# Mutating a helical minibinder against a TNase-like domain

The starting design is a 74-residue, three-helix minibinder that rests its first and third helices on a TNase-like domain-containing protein from Chloroflexota. All structures and binding outcomes here are computed, not measured.

Starting design: HKSPDEIVAEIIDSLIDLDIALVEMGASPDDAAARYDAARRRFYEIAPYVTNPDLVEYGLDELAYVRADIEERQ

Target, possibly one domain of a larger protein: MPRGKVRRVVDGDTFQLKGGEYVRIAGLDAPELRQRGGLAAKRRLQSKMRQGTRVGLSMPMAKSYGRVVRKVTINQKKRY

The two are predicted to dock like this:
Amino acid sequence: MPRGKVRRVVDGDTFQLKGGEYVRIAGLDAPELRQRGGLAAKRRLQSKMRQGTRVGLSMPMAKSYGRVVRKVTINQKKRY
Amino acid sequence: HKSPDEIVAEIIDSLIDLDIALVEMGASPDDAAARYDAARRRFYEIAPYVTNPDLVEYGLDELAYVRADIEERQ
């Protein structure tokens, strides 16, 4: 499984890798930032994916608007 | 009618989309800089009226990330 490092989280189900790629987490569906729960979802994902966090990434499953859909594993502790 | 919080959330979304276009899709850094400046101006016009401080924090963060990505490519 390919590995990457988190640059930053942009909303409740999307983050950016240090290489620049935007990853949409497969199986996670969060409200938009302007919708009820969107900010809370972003904050929750940020708490799990601080800058520099190592993640495991599946092969690309889809691509939409420059985001690549992947399954994500965090430091072997839990799977998304 | 959109609240200041909704407007800032939309500005943040537009900055994320701008960065994706710049970083993943090969958008011109100069075009991105113009779009960035407009979004930054509007953000600072609206930010004083935002009620949720997280939105101001996230907006400032997004402005910083996008600016760095533009500057790296100019």

Along helix 1, the binder's A9, I12, I16, I20 and V23 cover a stretch of target surface running from L33 past V10 to Y22 and G20. On helix 3, the binder's L55 and Y58 lean on target L39. Around these contacts, acidic binder side chains pair with the target's R7, R8, R43 and R67. This design is the first baseline, the best design so far against which a step is compared.

## Step 1: E62Y

Binder E62, on helix 3, forms a salt bridge with target R8. Swapping in E62Y is predicted to leave a much weaker binder. The variant cannot be placed reliably on the target, possibly because a bulky, neutral ring cannot replace the charge that pairs with R8. The baseline keeps E62.

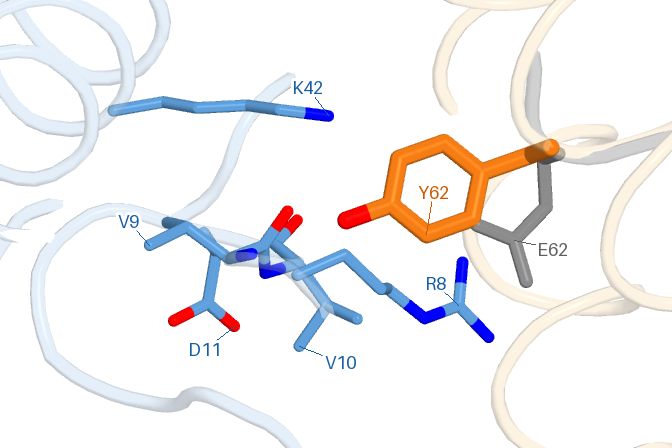
E62Y overlaid on the earlier pose near target R8, V10 and K42, with the old side chain gray, the new one orange and target residues blue. These views use one predicted model apiece and draw its polar contacts as dashes; the discussion ignores those that don't recur across predictions.

## Step 2: Y44Q and Y65D

Binder Y44, on helix 2, has no consistent target contact, while binder Y65, on helix 3, lies against target R7 and R8. Under these mutations, predicted affinity moves sharply downward, and both are dropped. No dependable binding mode emerges. Losing the ring against the arginines may hurt, as may disturbing the binder's fold at position 44, but the effects cannot be separated.

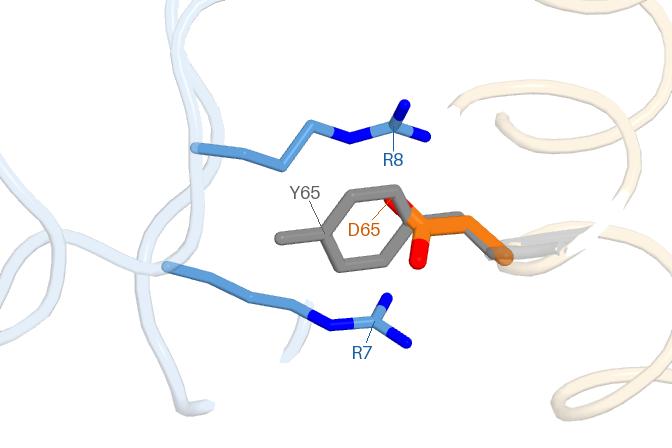
Y65D overlaid on the earlier pose, beside target R7 and R8.

## Step 3: D13E and D69M

Binder D13, on helix 1, sits near the like-charged target E32, and binder D69, on helix 3, pairs with target R7. Against the baseline, this variant is expected to bind far more weakly, so it is set aside. Its placement is uncertain. The pair removes a salt bridge while retaining a possible repulsion, though neither mutation can be blamed alone.

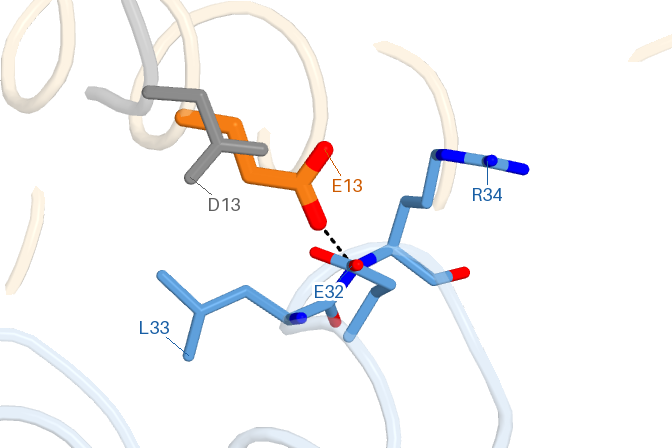
D13E with target E32, L33 and R34.

## Step 4: N52D

Binder N52, in the loop before helix 3, only grazes target L39. The N52D mutant is predicted to bind less avidly than the baseline, which stands. D52 brushes target L39 and R43 without forming a salt bridge, and binder Y58 loses its hydrogen bond to R43. The added charge may unsettle that arginine without securing it.

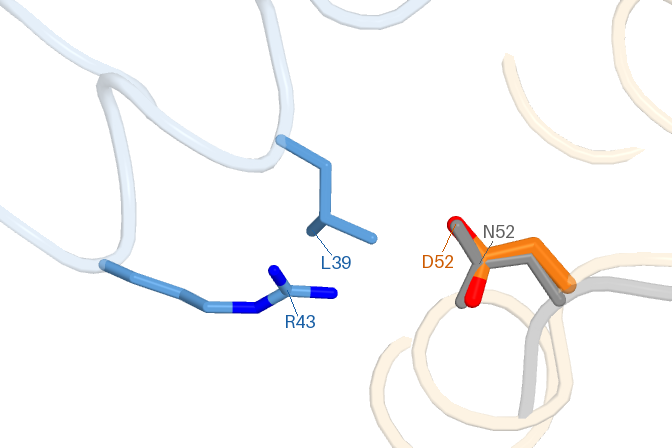
N52D with target L39 and R43.

## Step 5: D69L

This mutation replaces only binder D69, the salt-bridge partner of target R7. Here D69L greatly lowers predicted binding and is not kept. The complex has no well-defined arrangement. Leucine branches much as aspartate does but carries no charge, which suggests that the ion pair matters.

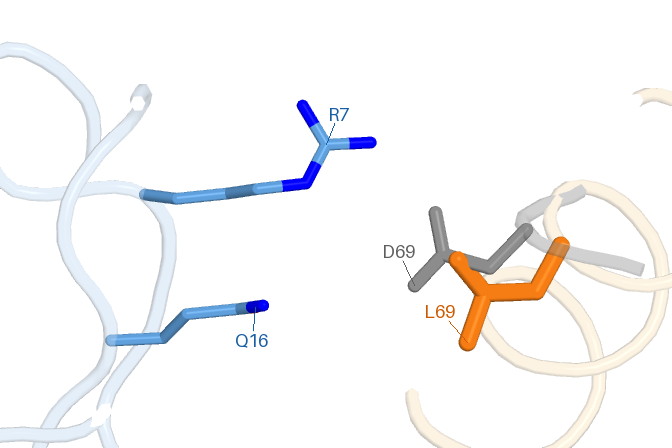
D69L with target R7 and Q16.

## Step 6: D69E

Binder D69, paired with target R7, now gains a methylene group and keeps its charge. Relative to the baseline, D69E seems to strongly disfavor formation of the modelled complex, so D69 stays. There is no trustworthy structure to inspect. Charge alone appears insufficient, and the shorter reach of aspartate may be what positions the carboxylate.

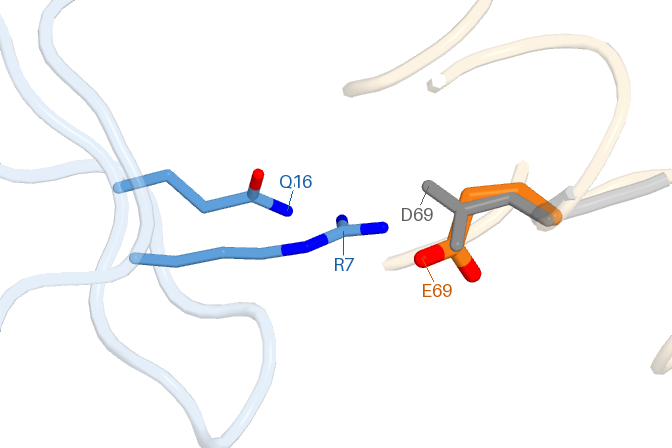
D69E overlaid on the earlier pose, near target R7 and Q16.

## Step 7: D17G

Binder D17, on helix 1, forms a salt bridge with target R67. Swapping in D17G is expected to give a stronger binder, and the variant becomes the baseline. G17 makes no lasting target contact, while binder E10 now rests against target R34.

The contacts do not readily explain the gain, since a salt bridge disappears and glycine usually destabilizes helices. Perhaps removing the side chain lets helix 1 settle more comfortably.

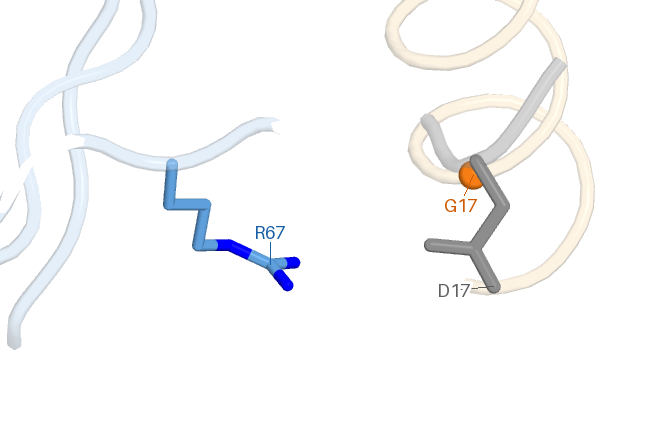
D17G with target R67.

## Step 8: L55F and Y58R

On helix 3, binder L55 touches target L39, and binder Y58 lies against target L39, K42 and Q46, hydrogen bonding to the last. Under L55F and Y58R, computed affinity falls steeply, and neither is kept. No clear docking geometry is found. Arginine may be repelled by target K42 and R43, phenylalanine may crowd the patch, or both.

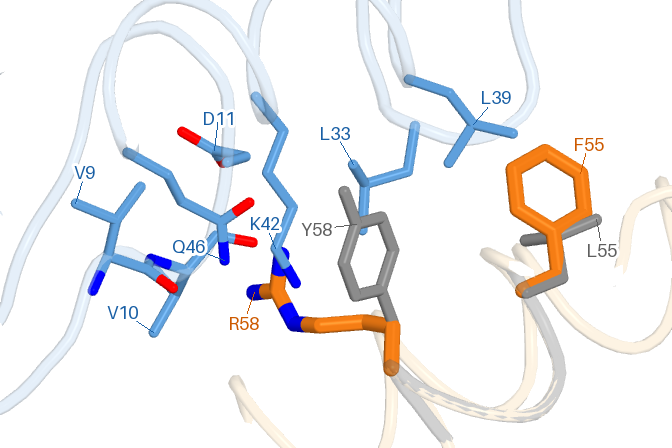
Y58R and L55F overlaid on the earlier pose, with target residues including L39, K42 and Q46.

## Step 9: D54L and L55E

Early in helix 3, binder D54 pairs with target R43, and binder L55 meets target L39. Set against the baseline, the double mutant is predicted to bind much more weakly and is discarded. Its position on the target is unresolved. Reversing the order of acid and leucine probably mismatches both partners, although each mutation's share is unknown.

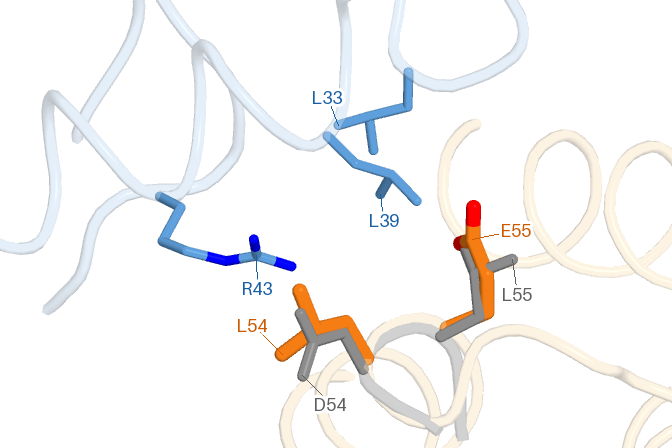
D54L and L55E overlaid on the earlier pose, near target L33, L39 and R43.

## Step 10: D69L on the D17G baseline

Binder D69 still forms its salt bridge with target R7 when leucine is tried again. The D69L mutant is expected to bind far less avidly than the baseline and is dropped. Once more it finds no reliable placement, so D17G does not appear to relieve the need for this aspartate.

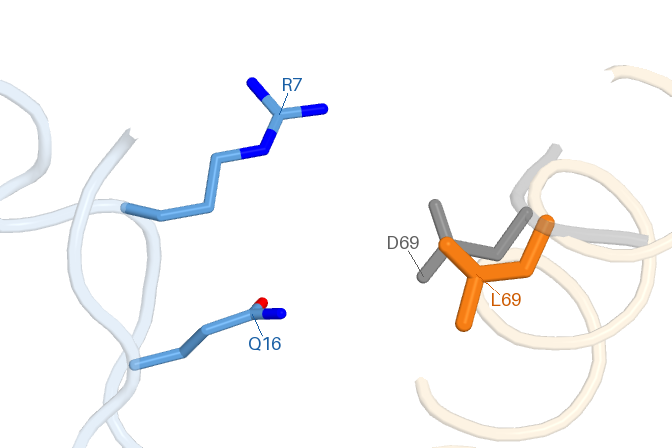
D69L beside target R7 and Q16.

## Step 11: D19N and M25I

On helix 1, binder D19 pairs with target R8 and both touches and hydrogen bonds to target Y22. Binder M25 only skims target G66. Here D19N and M25I together lower computed binding sharply, leaving the baseline unchanged. The bound geometry is uncertain. Neutralizing a partner of R8 is a plausible cause, but the β-branched isoleucine could also contribute.

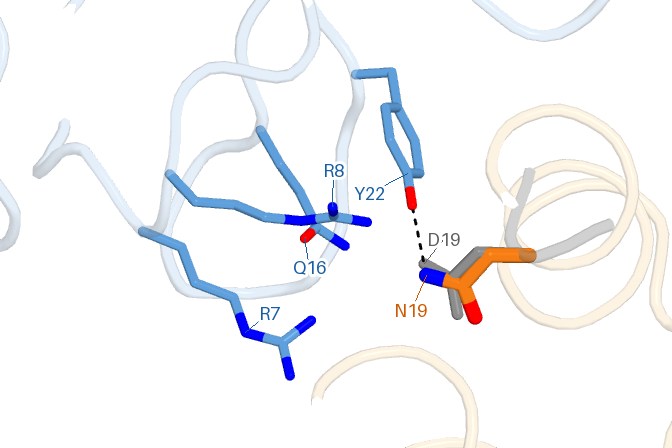
D19N with target R7, R8, Q16 and Y22.

## Step 12: Y65E

Binder Y65 rests its ring on target R7 and R8. Relative to the baseline, Y65E is predicted to disfavor complex formation heavily, so the tyrosine remains. No convincing complex is obtained, even though an acid might seem suited to arginines. In line with step 2, this site probably wants a broad aromatic surface more than another negative charge.

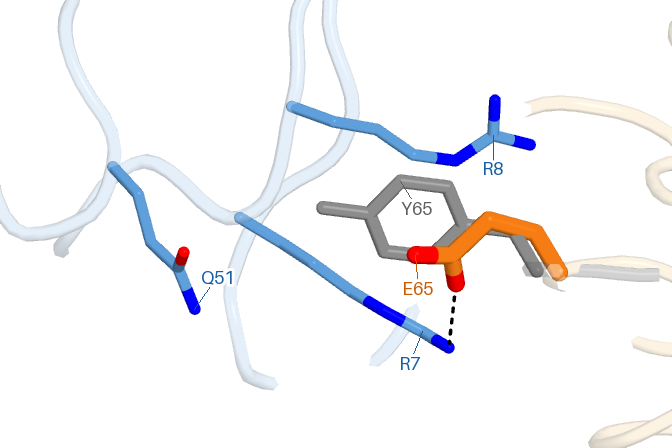
Y65E with target R7, R8 and Q51.

## Step 13: I20V

Binder I20, on helix 1, nestles against target Y22, G66 and R67. Swapping in I20V leaves a weaker predicted binder, and I20 is retained. Valine still reaches Y22 and G66 but not R67. Binder I12 also loses target L33, while binder E24 gains packing against target E21. Being a carbon smaller, valine likely underfills the site and shifts the helix.

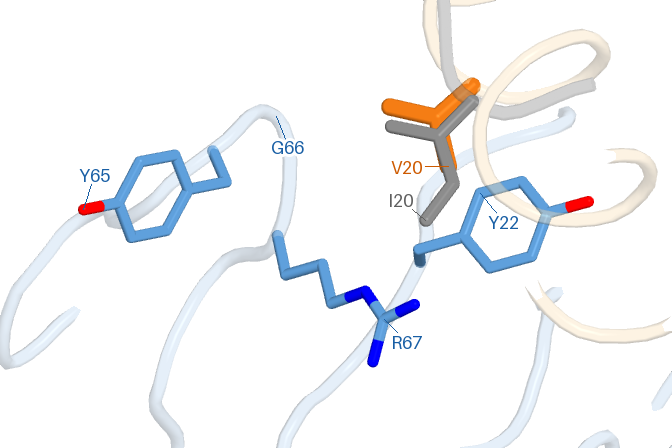
I20V with target Y22, Y65, G66 and R67.

## Step 14: E24I and N52D

Binder E24, late in helix 1, hydrogen bonds to the backbone of target E21, and binder N52 makes only glancing contact with target L39. Under E24I and N52D, predicted affinity moves far upward, and both join D17G in the baseline.

I24 lies against target Y22, while D52 sits on target L39 and forms a salt bridge with target R43. Both the nonpolar contact and the ion pair could help. N52D alone was unfavorable in step 4, where that bridge did not form, so its effect may depend on context. Neither mutation is tested alone alongside G17, and the credit belongs to the pair.

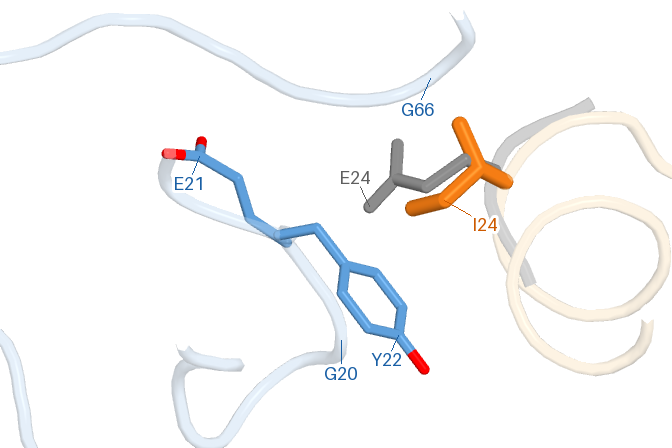
E24I with target G20, E21, Y22 and G66.

## Step 15: I24H

Binder I24 contacts the target's Y22. Compared with the baseline, the I24H variant is computed to bind far more weakly and is not adopted. Histidine still touches Y22 and adds a hydrogen bond to the backbone of target G20. However, binder D19 loses its packing against Y22, and binder V23 loses G20. Like glutamate, polar histidine reaches for backbone, which may suit this site less than a simple hydrophobic fit.

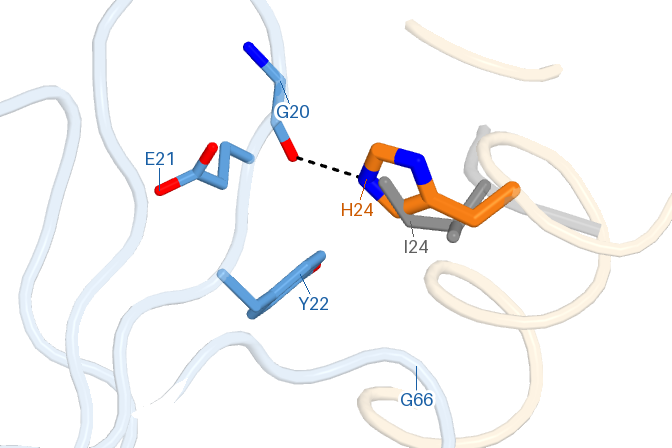
I24H with target G20, E21, Y22 and G66.

## Step 16: M25P

Binder M25, near the end of helix 1, now leans on the target's Y65. The M25P mutant is predicted to bind much less avidly than the baseline, so M25 stays. Proline holds no consistent target contact, and binder V23 and I24 lose target G20 and Y22, respectively. Lacking a backbone amide hydrogen, proline probably distorts this turn and displaces its neighbors.

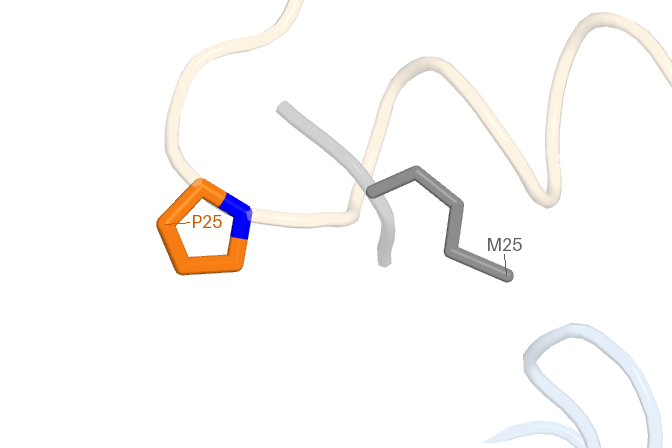
M25P, with the old binder overlaid on the new pose and no target residue near enough to draw.

## The design with D17G, E24I and N52D

The best design overall carries D17G, E24I and N52D. It is predicted to bind far better than the start, and its interface is modelled with confidence.

Final sequence: HKSPDEIVAEIIDSLIGLDIALVIMGASPDDAAARYDAARRRFYEIAPYVTDPDLVEYGLDELAYVRADIEERQ

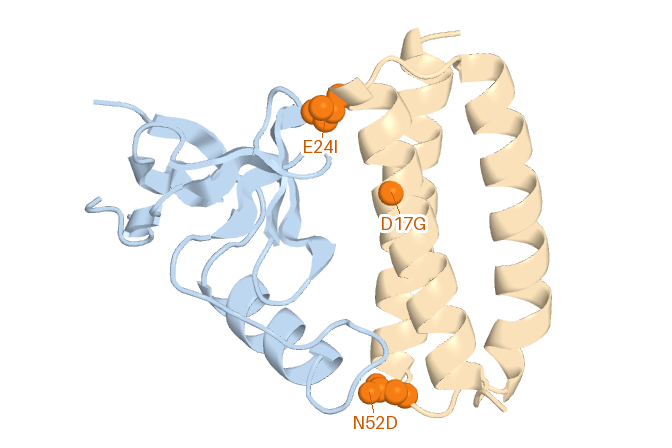
The whole final complex, with the target pale blue, the binder pale orange and side chains that differ from the start as orange spheres.

## What this target wants from a binder

The predictions favor precisely placed acids facing the target's arginines. The clearest cases are binder E62 against target R8 and binder D69 against target R7, where even glutamate is a poor substitute. Binder D19 at target R8, and binder D52 and D54 at target R43, fit the pattern, though their support comes from paired mutations. The salt bridge to target R67 appears dispensable, with glycine preferred to aspartate at binder position 17.

They also favor well-fitted nonpolar and aromatic side chains: binder I20 and I24 around target Y22, binder Y65 across target R7 and R8, and probably binder L55 and Y58 on target L39. The changes they disfavor are neutralizing the key acids, trading packing residues for charged ones, shrinking I20, placing a polar residue at binder position 24 and putting proline at the end of helix 1.